User: The target is a ChrR-like cupin domain-containing protein from Sphingosinicella.

Target sequence: MIDEHLITPSEMKWAPMTEGIDVCLLYSSAETGRWTVLFRAQPGSFFGPHRHLGAGEYYVIKGRMCYRMGEAAAGTYGYEPLDVVHDYTNFPEYTELLFTNFGPIAFLDDKGDVASILDHKLLEDMTATAV

Starting minibinder: QSIRDLIADLARIFKRRNPRRMVSDFARVFRRYNLPKFSREFRKLVRALLKLLYRLLFAGGGPNSPRNRRLRRQYARIYRRVMRALWRLLRRQ

The two are predicted to dock like this:
């Protein structure tokens, strides 16, 4: 079952995620585990090490994102395959990006073990608490 | 949806040690109690709690890291302010 979905800027709910980074859930599916978000990242912010437990796609709307593959400036599309591991993803300037993942992302601790899971259900819960 | 029930539900969340389960419980509370009807100051305290929870959830490292210990102390301080605010509201009823 596929439902049409529209979300306008006035309907967007932003939740803090990690220091300097906010997330806005645009669409999620419990059936497939996919989710689509906007990230907005302040200069100097970063995501720590993580593994994709589903393939991801992104498009940089504004700013730039720096990681293992290099620099992704505004207008860049990137594909992140299942099971790829990134060390750090850095935002040297204010950045907005559209990101879709087809499954969870595992954030890793200093030993490389799973410390937390970002999935559709967590994003739904974070959105429900966005005030 | 009494203030007494809200106090009990929040106290249950505080007893958990798993940040992911705490976020799930907060989502349930937000759905049940329509928290936007509460005062602006109360909502600011709740937002501060959630921000610290999310930082714990995405911080990495174990519970013994200095950063995570600091975040848990900050969480406990703000939690106590939330509970005091709720107890004051209960007394006014």
């Amino acid at each position: 079952m596929i439902d049409e979905h529209l979300i306008t800027p006035s309907e967007m709910k932003w939740a803090p995620m990690t220091e300097g980074i906010d997330v806005c859930l645009l669409y999620s599916s419990a059936e497939t585990g996919r989710w689509t978000v906007l990230f907005r990242a302040q200069p100097g912010s970063f995501f720590g090490p993580h593994r994709h437990l589903g393939a991801g796609e992104y498009y940089v709307i504004k700013g730039r994102m720096c990681y293992r593959m290099g620099e992704a400036a505004a207008g860049t599309y990137g594909y992140e395959p299942l099971d790829v591991v990134h060390d750090y993803t850095n935002f040297p300037e204010y950045t907005e990006l559209l990101f879709t993942n087809f499954g969870p992302i595992a954030f890793l601790d200093d030993k490389g073990d799973v410390a937390s899971i970002l999935d559709h259900k967590l994003l739904e819960d974070m959105t429900a608490t966005a005030v | 949806q009494s203030i007494r029930d809200l106090i009990a539900d929040l106290a249950r969340i505080f007893k958990r040690r798993n940040p992911r389960r705490m976020v799930s419980d907060f989502a349930r509370v937000f759905r049940r109690y329509n928290l936007p009807k509460f005062s602006r100051e109360f909502r600011k305290l709740v937002r501060a709690l959630l921000k610290l929870l999310y930082r714990l959830l995405f911080a990495g490292g174990g519970p013994n890291s200095p950063r995570n210990r600091r975040l848990r102390r900050q969480y406990a301080r703000i939690y106590r302010r939330v509970m005091r605010a709720l107890w004051r509201l209960l007394r006014r009823q």

Reply: All structures and binding outcomes here are predictions, with no experimental affinity data behind them.

User: R17P edits a binder loop residue with no steady target contact. Is predicted binding stronger or weaker?

Reply: Much weaker, with no reliable pose, so the starting design remains the incumbent. Contacts don't explain this; proline may distort the loop.

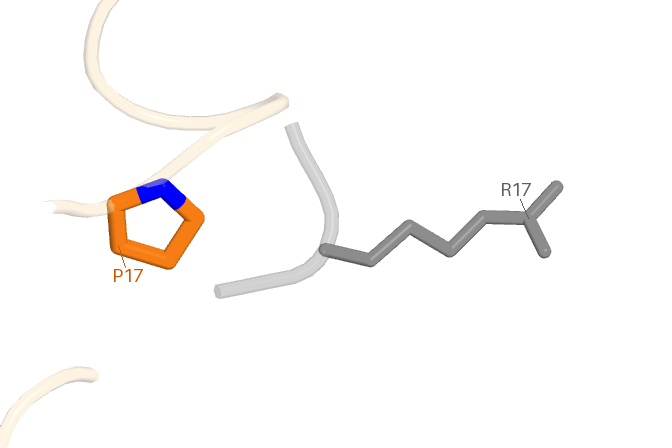
R17P overlaid on the earlier pose, with the old side chain gray, the new one orange, and no target residue (blue in close-ups) near enough to draw. Here and below, any dashes link polar atoms that lie close in one sampled model; the discussion ignores those that don't recur across predictions.

User: In binder helix 3, Y54 rests against target P16 and M126 and hydrogen-bonds to T129. Would Y54M tighten or loosen the modelled grip?

Reply: Tighten it, and this variant becomes the incumbent. M54 gives up the hydrogen bond but adds target M17 to P16 and M126. A flexible, nonpolar chain probably fits this hydrophobic patch better.

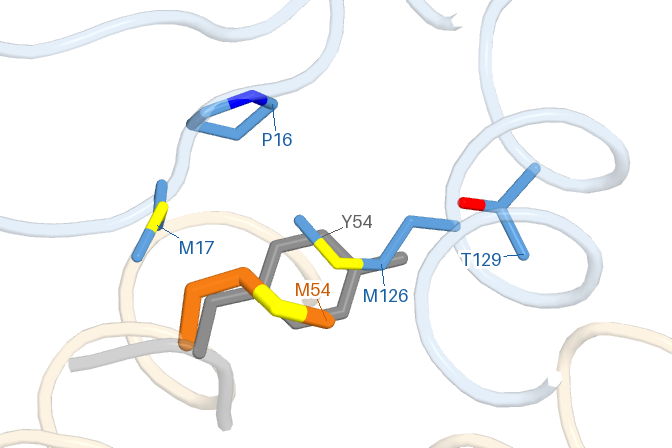
Y54M with target P16, M17, M126 and T129.

User: In helix 2, A27 touches target D125, and F30 touches A128, T129 and V131. Is A27R with F30H a predicted improvement?

Reply: No, a step backward. R27 forms a salt bridge with target D125 while binder R31 loses its own, and H30 misses target A128. The arginines may compete, but neither edit can be blamed separately.

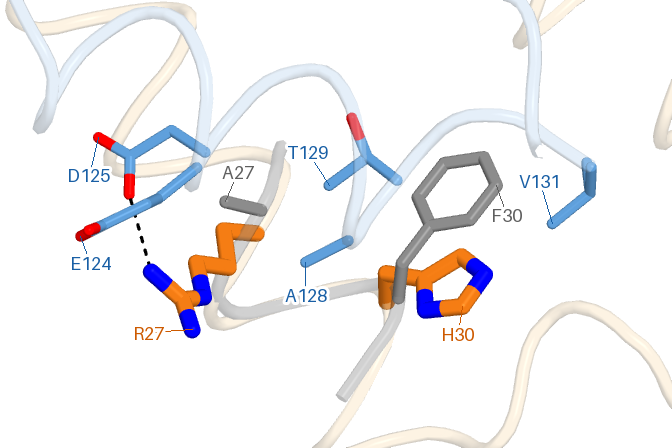
A27R and F30H with target D125, A128, T129 and V131.

User: R31, also in helix 2, pairs with target D125, touches A128 and lies near the like-charged K121. Is R31H predicted to bind more strongly or weakly?

Reply: More weakly. H31 makes no lasting contact, probably being too short and too seldom charged to replace the salt bridge.

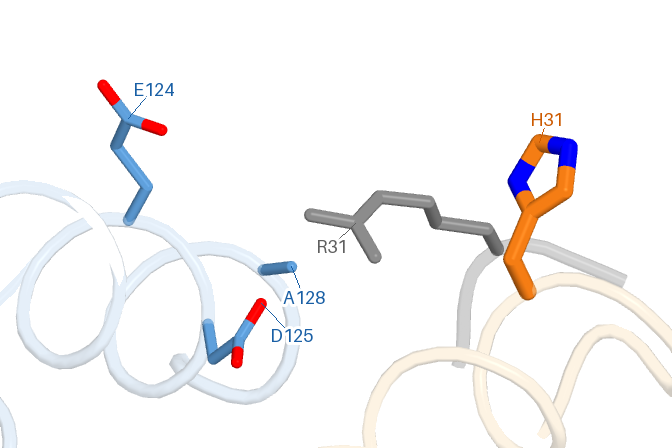
R31H with target E124, D125 and A128.

User: M54 contacts target P16, M17 and M126. Would M54I tighten or loosen the computed grip?

Reply: Loosen it. I54 keeps target M17 and M126 but misses P16, suggesting that a shorter, branched chain cannot span the patch.

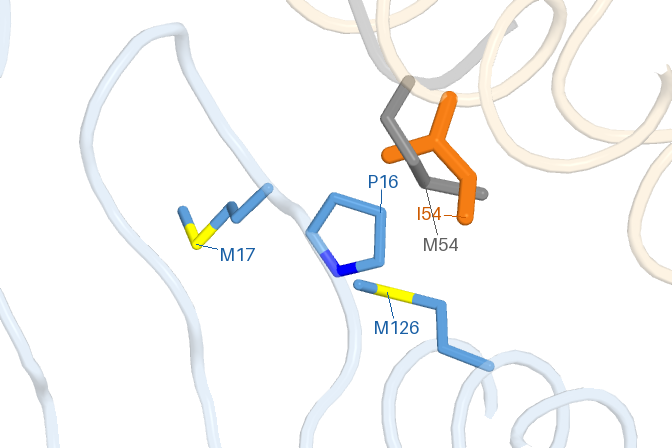
M54I with target P16, M17 and M126.

User: V46, in helix 3, has no consistent target contact. Is V46W expected to improve on the incumbent?

Reply: Yes, and it is carried forward. W46 hydrogen-bonds to the target's T129 backbone and leans on V131, which binder R47 releases. The large indole apparently bridges a gap that valine cannot.

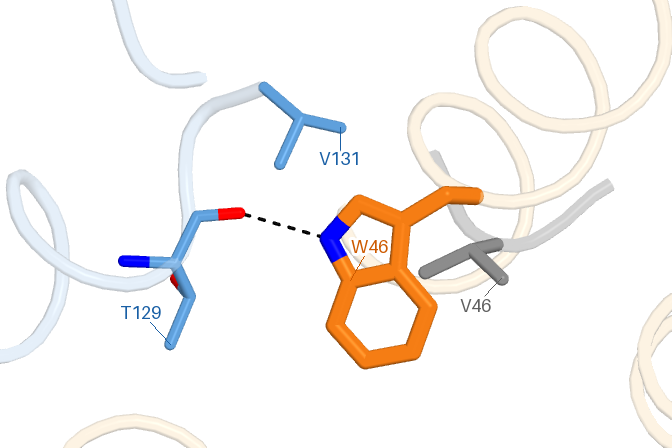
V46W with target T129 and V131.

User: R20, in helix 2, touches target L122 and pairs with D125; L50, in helix 3, touches P16. With R20K and L50V, is predicted binding stronger or weaker?

Reply: Much weaker. K20 keeps target L122 but pairs with D119, and V50 shifts to T129. Binder R31 also loses its salt bridge. Leaving target D125 without either partner may hurt, though the edits' shares are unclear.

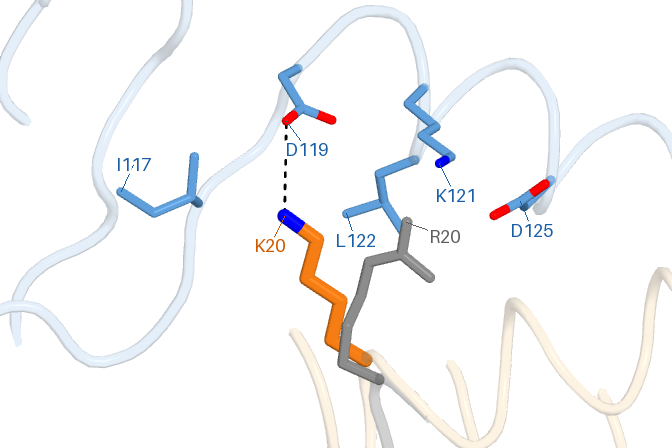
R20K with target D119, L122 and D125.

User: A59, in the loop after helix 3, makes no steady contact. Would A59E tighten or loosen the modelled hold?

Reply: Loosen it greatly. E59 touches target T18 and hydrogen-bonds to the E19 backbone, but brings negative charge beside that glutamate. Repulsion, along with binder R31's lost salt bridge, may outweigh the gains.

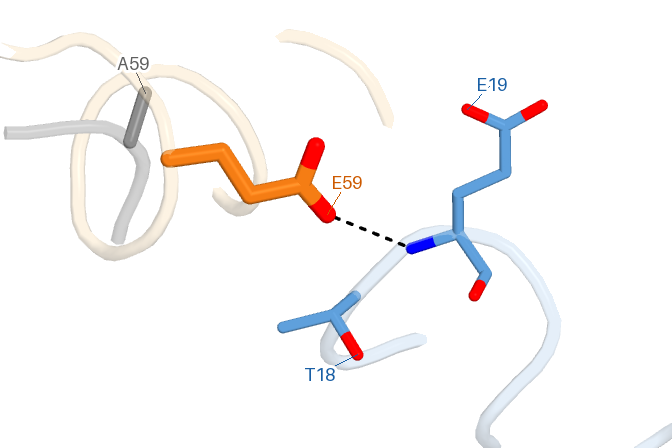
A59E with target T18 and E19.

User: R31 now engages target D125, A128 and the E124 backbone, near K121; R43, in helix 3, grazes V131. Is R31H with R43Y a predicted improvement?

Reply: No, a large step backward, without a trustworthy pose. R31H has already done harm alone and may contribute; R43Y's part is unknown.

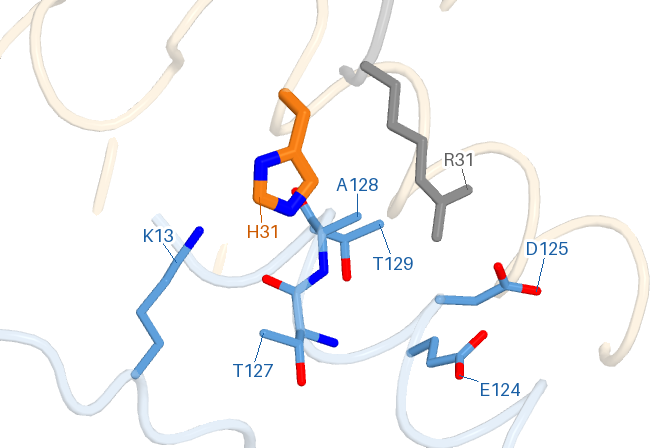
R31H overlaid on the earlier pose, with target E124, D125 and A128.

User: F30 lies against target T129 and V131; F58, in helix 3, against M17, T18 and F107. Do F30R and F58D make predicted binding stronger or weaker?

Reply: Far weaker, and no dependable pose emerges. Putting aspartate against hydrophobic target M17 and F107 is a plausible cause, but F30R could contribute.

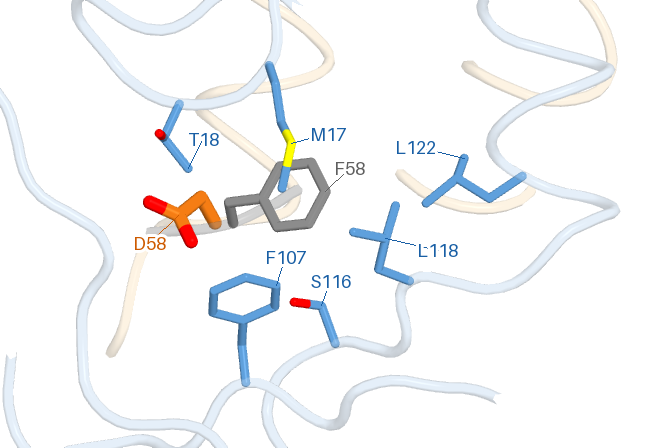
F58D overlaid on the earlier pose, with target M17, T18 and F107.

User: M54 still spans target P16, M17 and M126. Would M54L tighten or loosen the computed grip?

Reply: Loosen it sharply. L54 misses target M17, and binder R31's salt bridge disappears. Hydrophobicity alone seems insufficient without methionine's reach and flexibility.

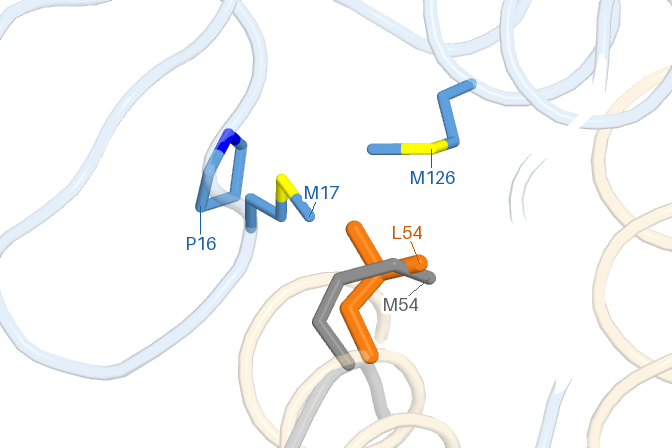
M54L with target P16, M17 and M126.

User: F30 sits on target T129 and V131. Is F30K expected to beat the incumbent?

Reply: No, it's on par, so the incumbent stays. K30 keeps target T129 and trades V131 for hydrogen bonds to the A128 and A130 backbone, while binder R31 loses its salt bridge. Lysine may cap the end of the target's helix, roughly offsetting those losses.

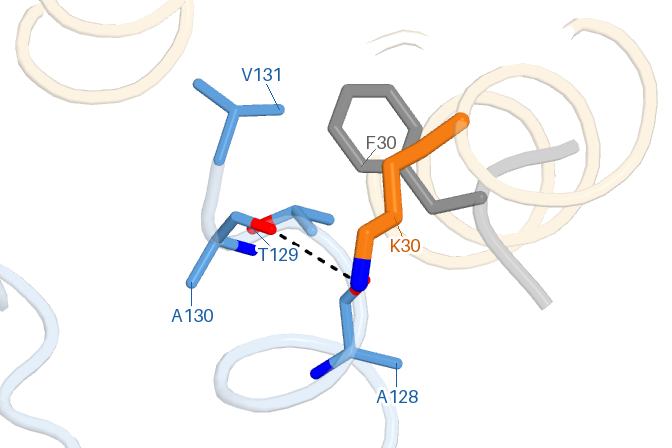
F30K with target A128, T129, A130 and V131.

User: S24, in helix 2, only brushes target D125, and F30 contacts T129 and V131. With S24H and F30K, is predicted binding stronger or weaker?

Reply: Stronger, and both edits enter the incumbent. K30 makes the same backbone bonds, while H24 presses against target D125 and hydrogen-bonds to it. Binder R20 and R31 lose their salt bridges to D125, and R20 turns to target D119 and the I117 backbone. Since F30K alone is neutral, S24H appears to supply the gain, perhaps by taking over D125.

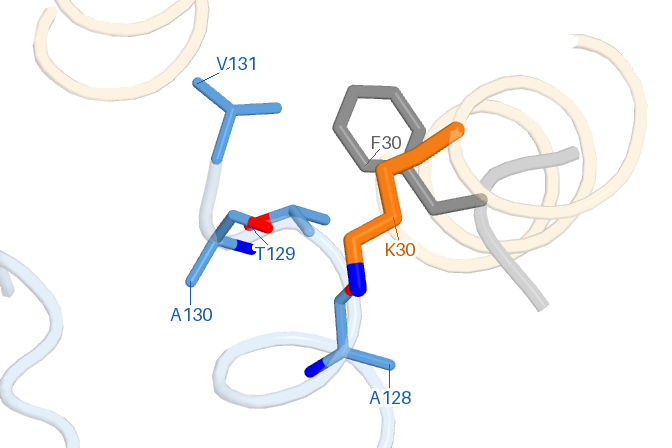
F30K with target A128, T129, A130 and V131.

User: L50 now touches target T129. Would L50V alone tighten or loosen the modelled grip?

Reply: Tighten it, giving a new incumbent. V50 contacts both target P16 and T129, perhaps because a compact chain settles between them. This casts suspicion on R20K in the earlier pairing, although the surrounding design has changed.

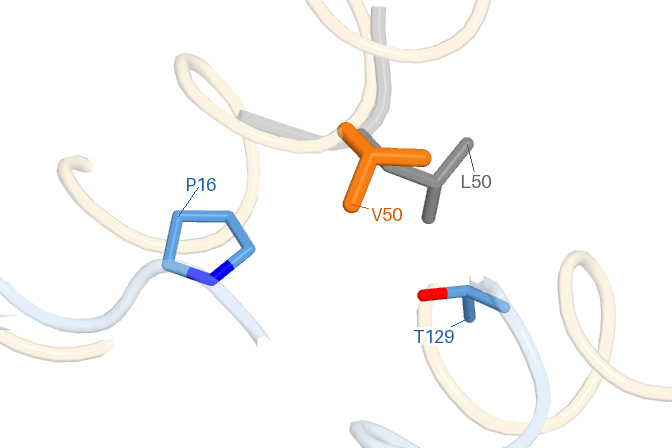
L50V with target P16 and T129.

User: Is M54E, replacing the methionine against target P16, M17 and M126, a predicted improvement?

Reply: No, a major step backward, with no credible pose. Glutamate has similar length, but burying its charge in this nonpolar patch is probably costly.

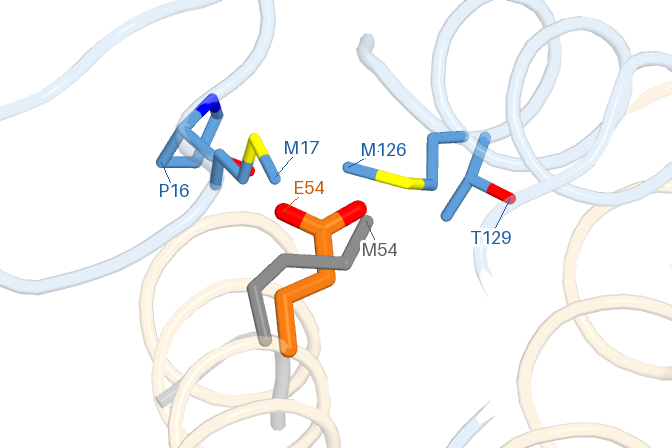
M54E overlaid with target P16, M17, M126 and T129.

User: K30 bonds to the target's A128 and A130 backbone, near the like-charged K13. Does K30W make predicted binding stronger or weaker?

Reply: Much weaker. W30 keeps the bond to target A128 and touches T129 but loses A130, while binder P36 and R43 lose target V131. Phenylalanine is tolerated here in an earlier design, so the indole's extra bulk may be the trouble.

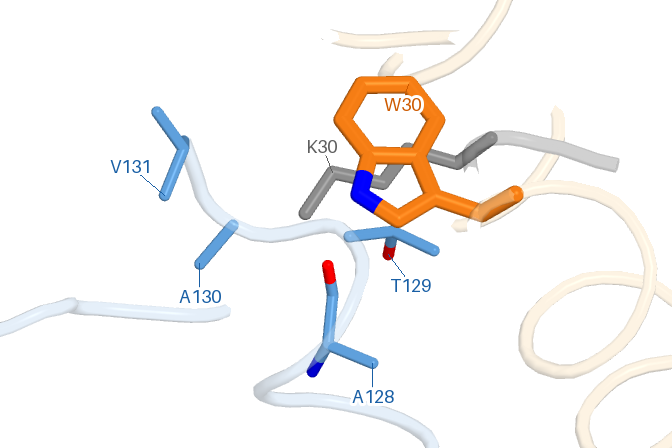
K30W with target A128, T129, A130 and V131.

User: V23, in helix 2, nestles against target L122, D125 and M126, and R43 touches V131. Would V23A with R43K tighten or loosen the computed grip?

Reply: Loosen it considerably. A23 only skims target L122, D125 and T129, while K43 retains V131. Lost packing at position 23 is the likelier cause, though neither edit is isolated.

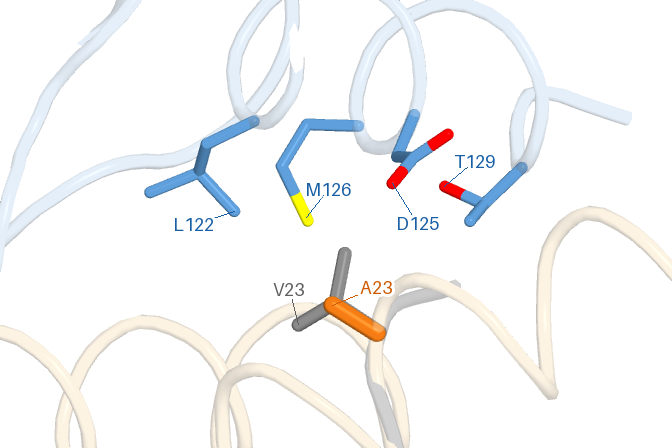
V23A with target L122, D125, M126 and T129.

User: Which design comes out best, and what does this target want?

Reply: The best carries S24H, F30K, V46W, L50V and Y54M. It is predicted to bind far better than the start, with a confidently modelled interface.

Final sequence: QSIRDLIADLARIFKRRNPRRMVHDFARVKRRYNLPKFSREFRKLWRALVKLLMRLLFAGGGPNSPRNRRLRRQYARIYRRVMRALWRLLRRQ

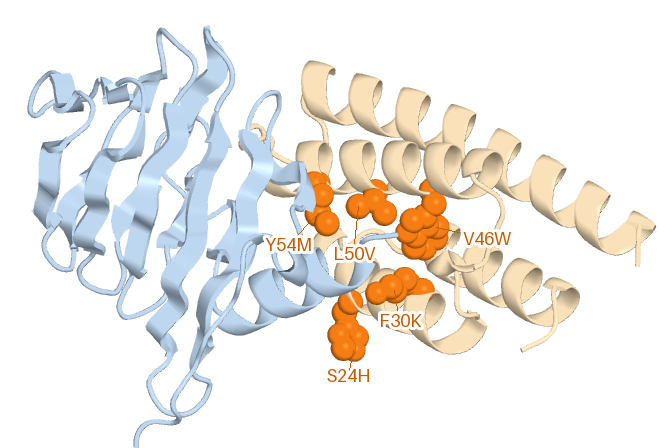
The final complex, with the target pale blue, the binder pale orange, and side chains that differ from the start as orange spheres.

The predictions favor a nonpolar center: flexible M54 across target P16, M17 and M126, compact V50 between P16 and T129, V23 against L122 and M126, and aromatic F58 against M17, F107 and L118.

Around it, they favor side chains that reach polar partners: H24 for target D125, R20 for D119 and the I117 backbone, and W46 for the T129 backbone, with its ring on V131. Binder K30 bonds to the target's A128 and A130 backbone, though alone it only matches phenylalanine.

They disfavor branched or charged replacements for binder M54, proline at 17, tryptophan at 30, histidine at 31, and glutamate at 59 beside target E19. Shrinking V23 or putting aspartate at 58 also looks risky, on evidence from paired edits only.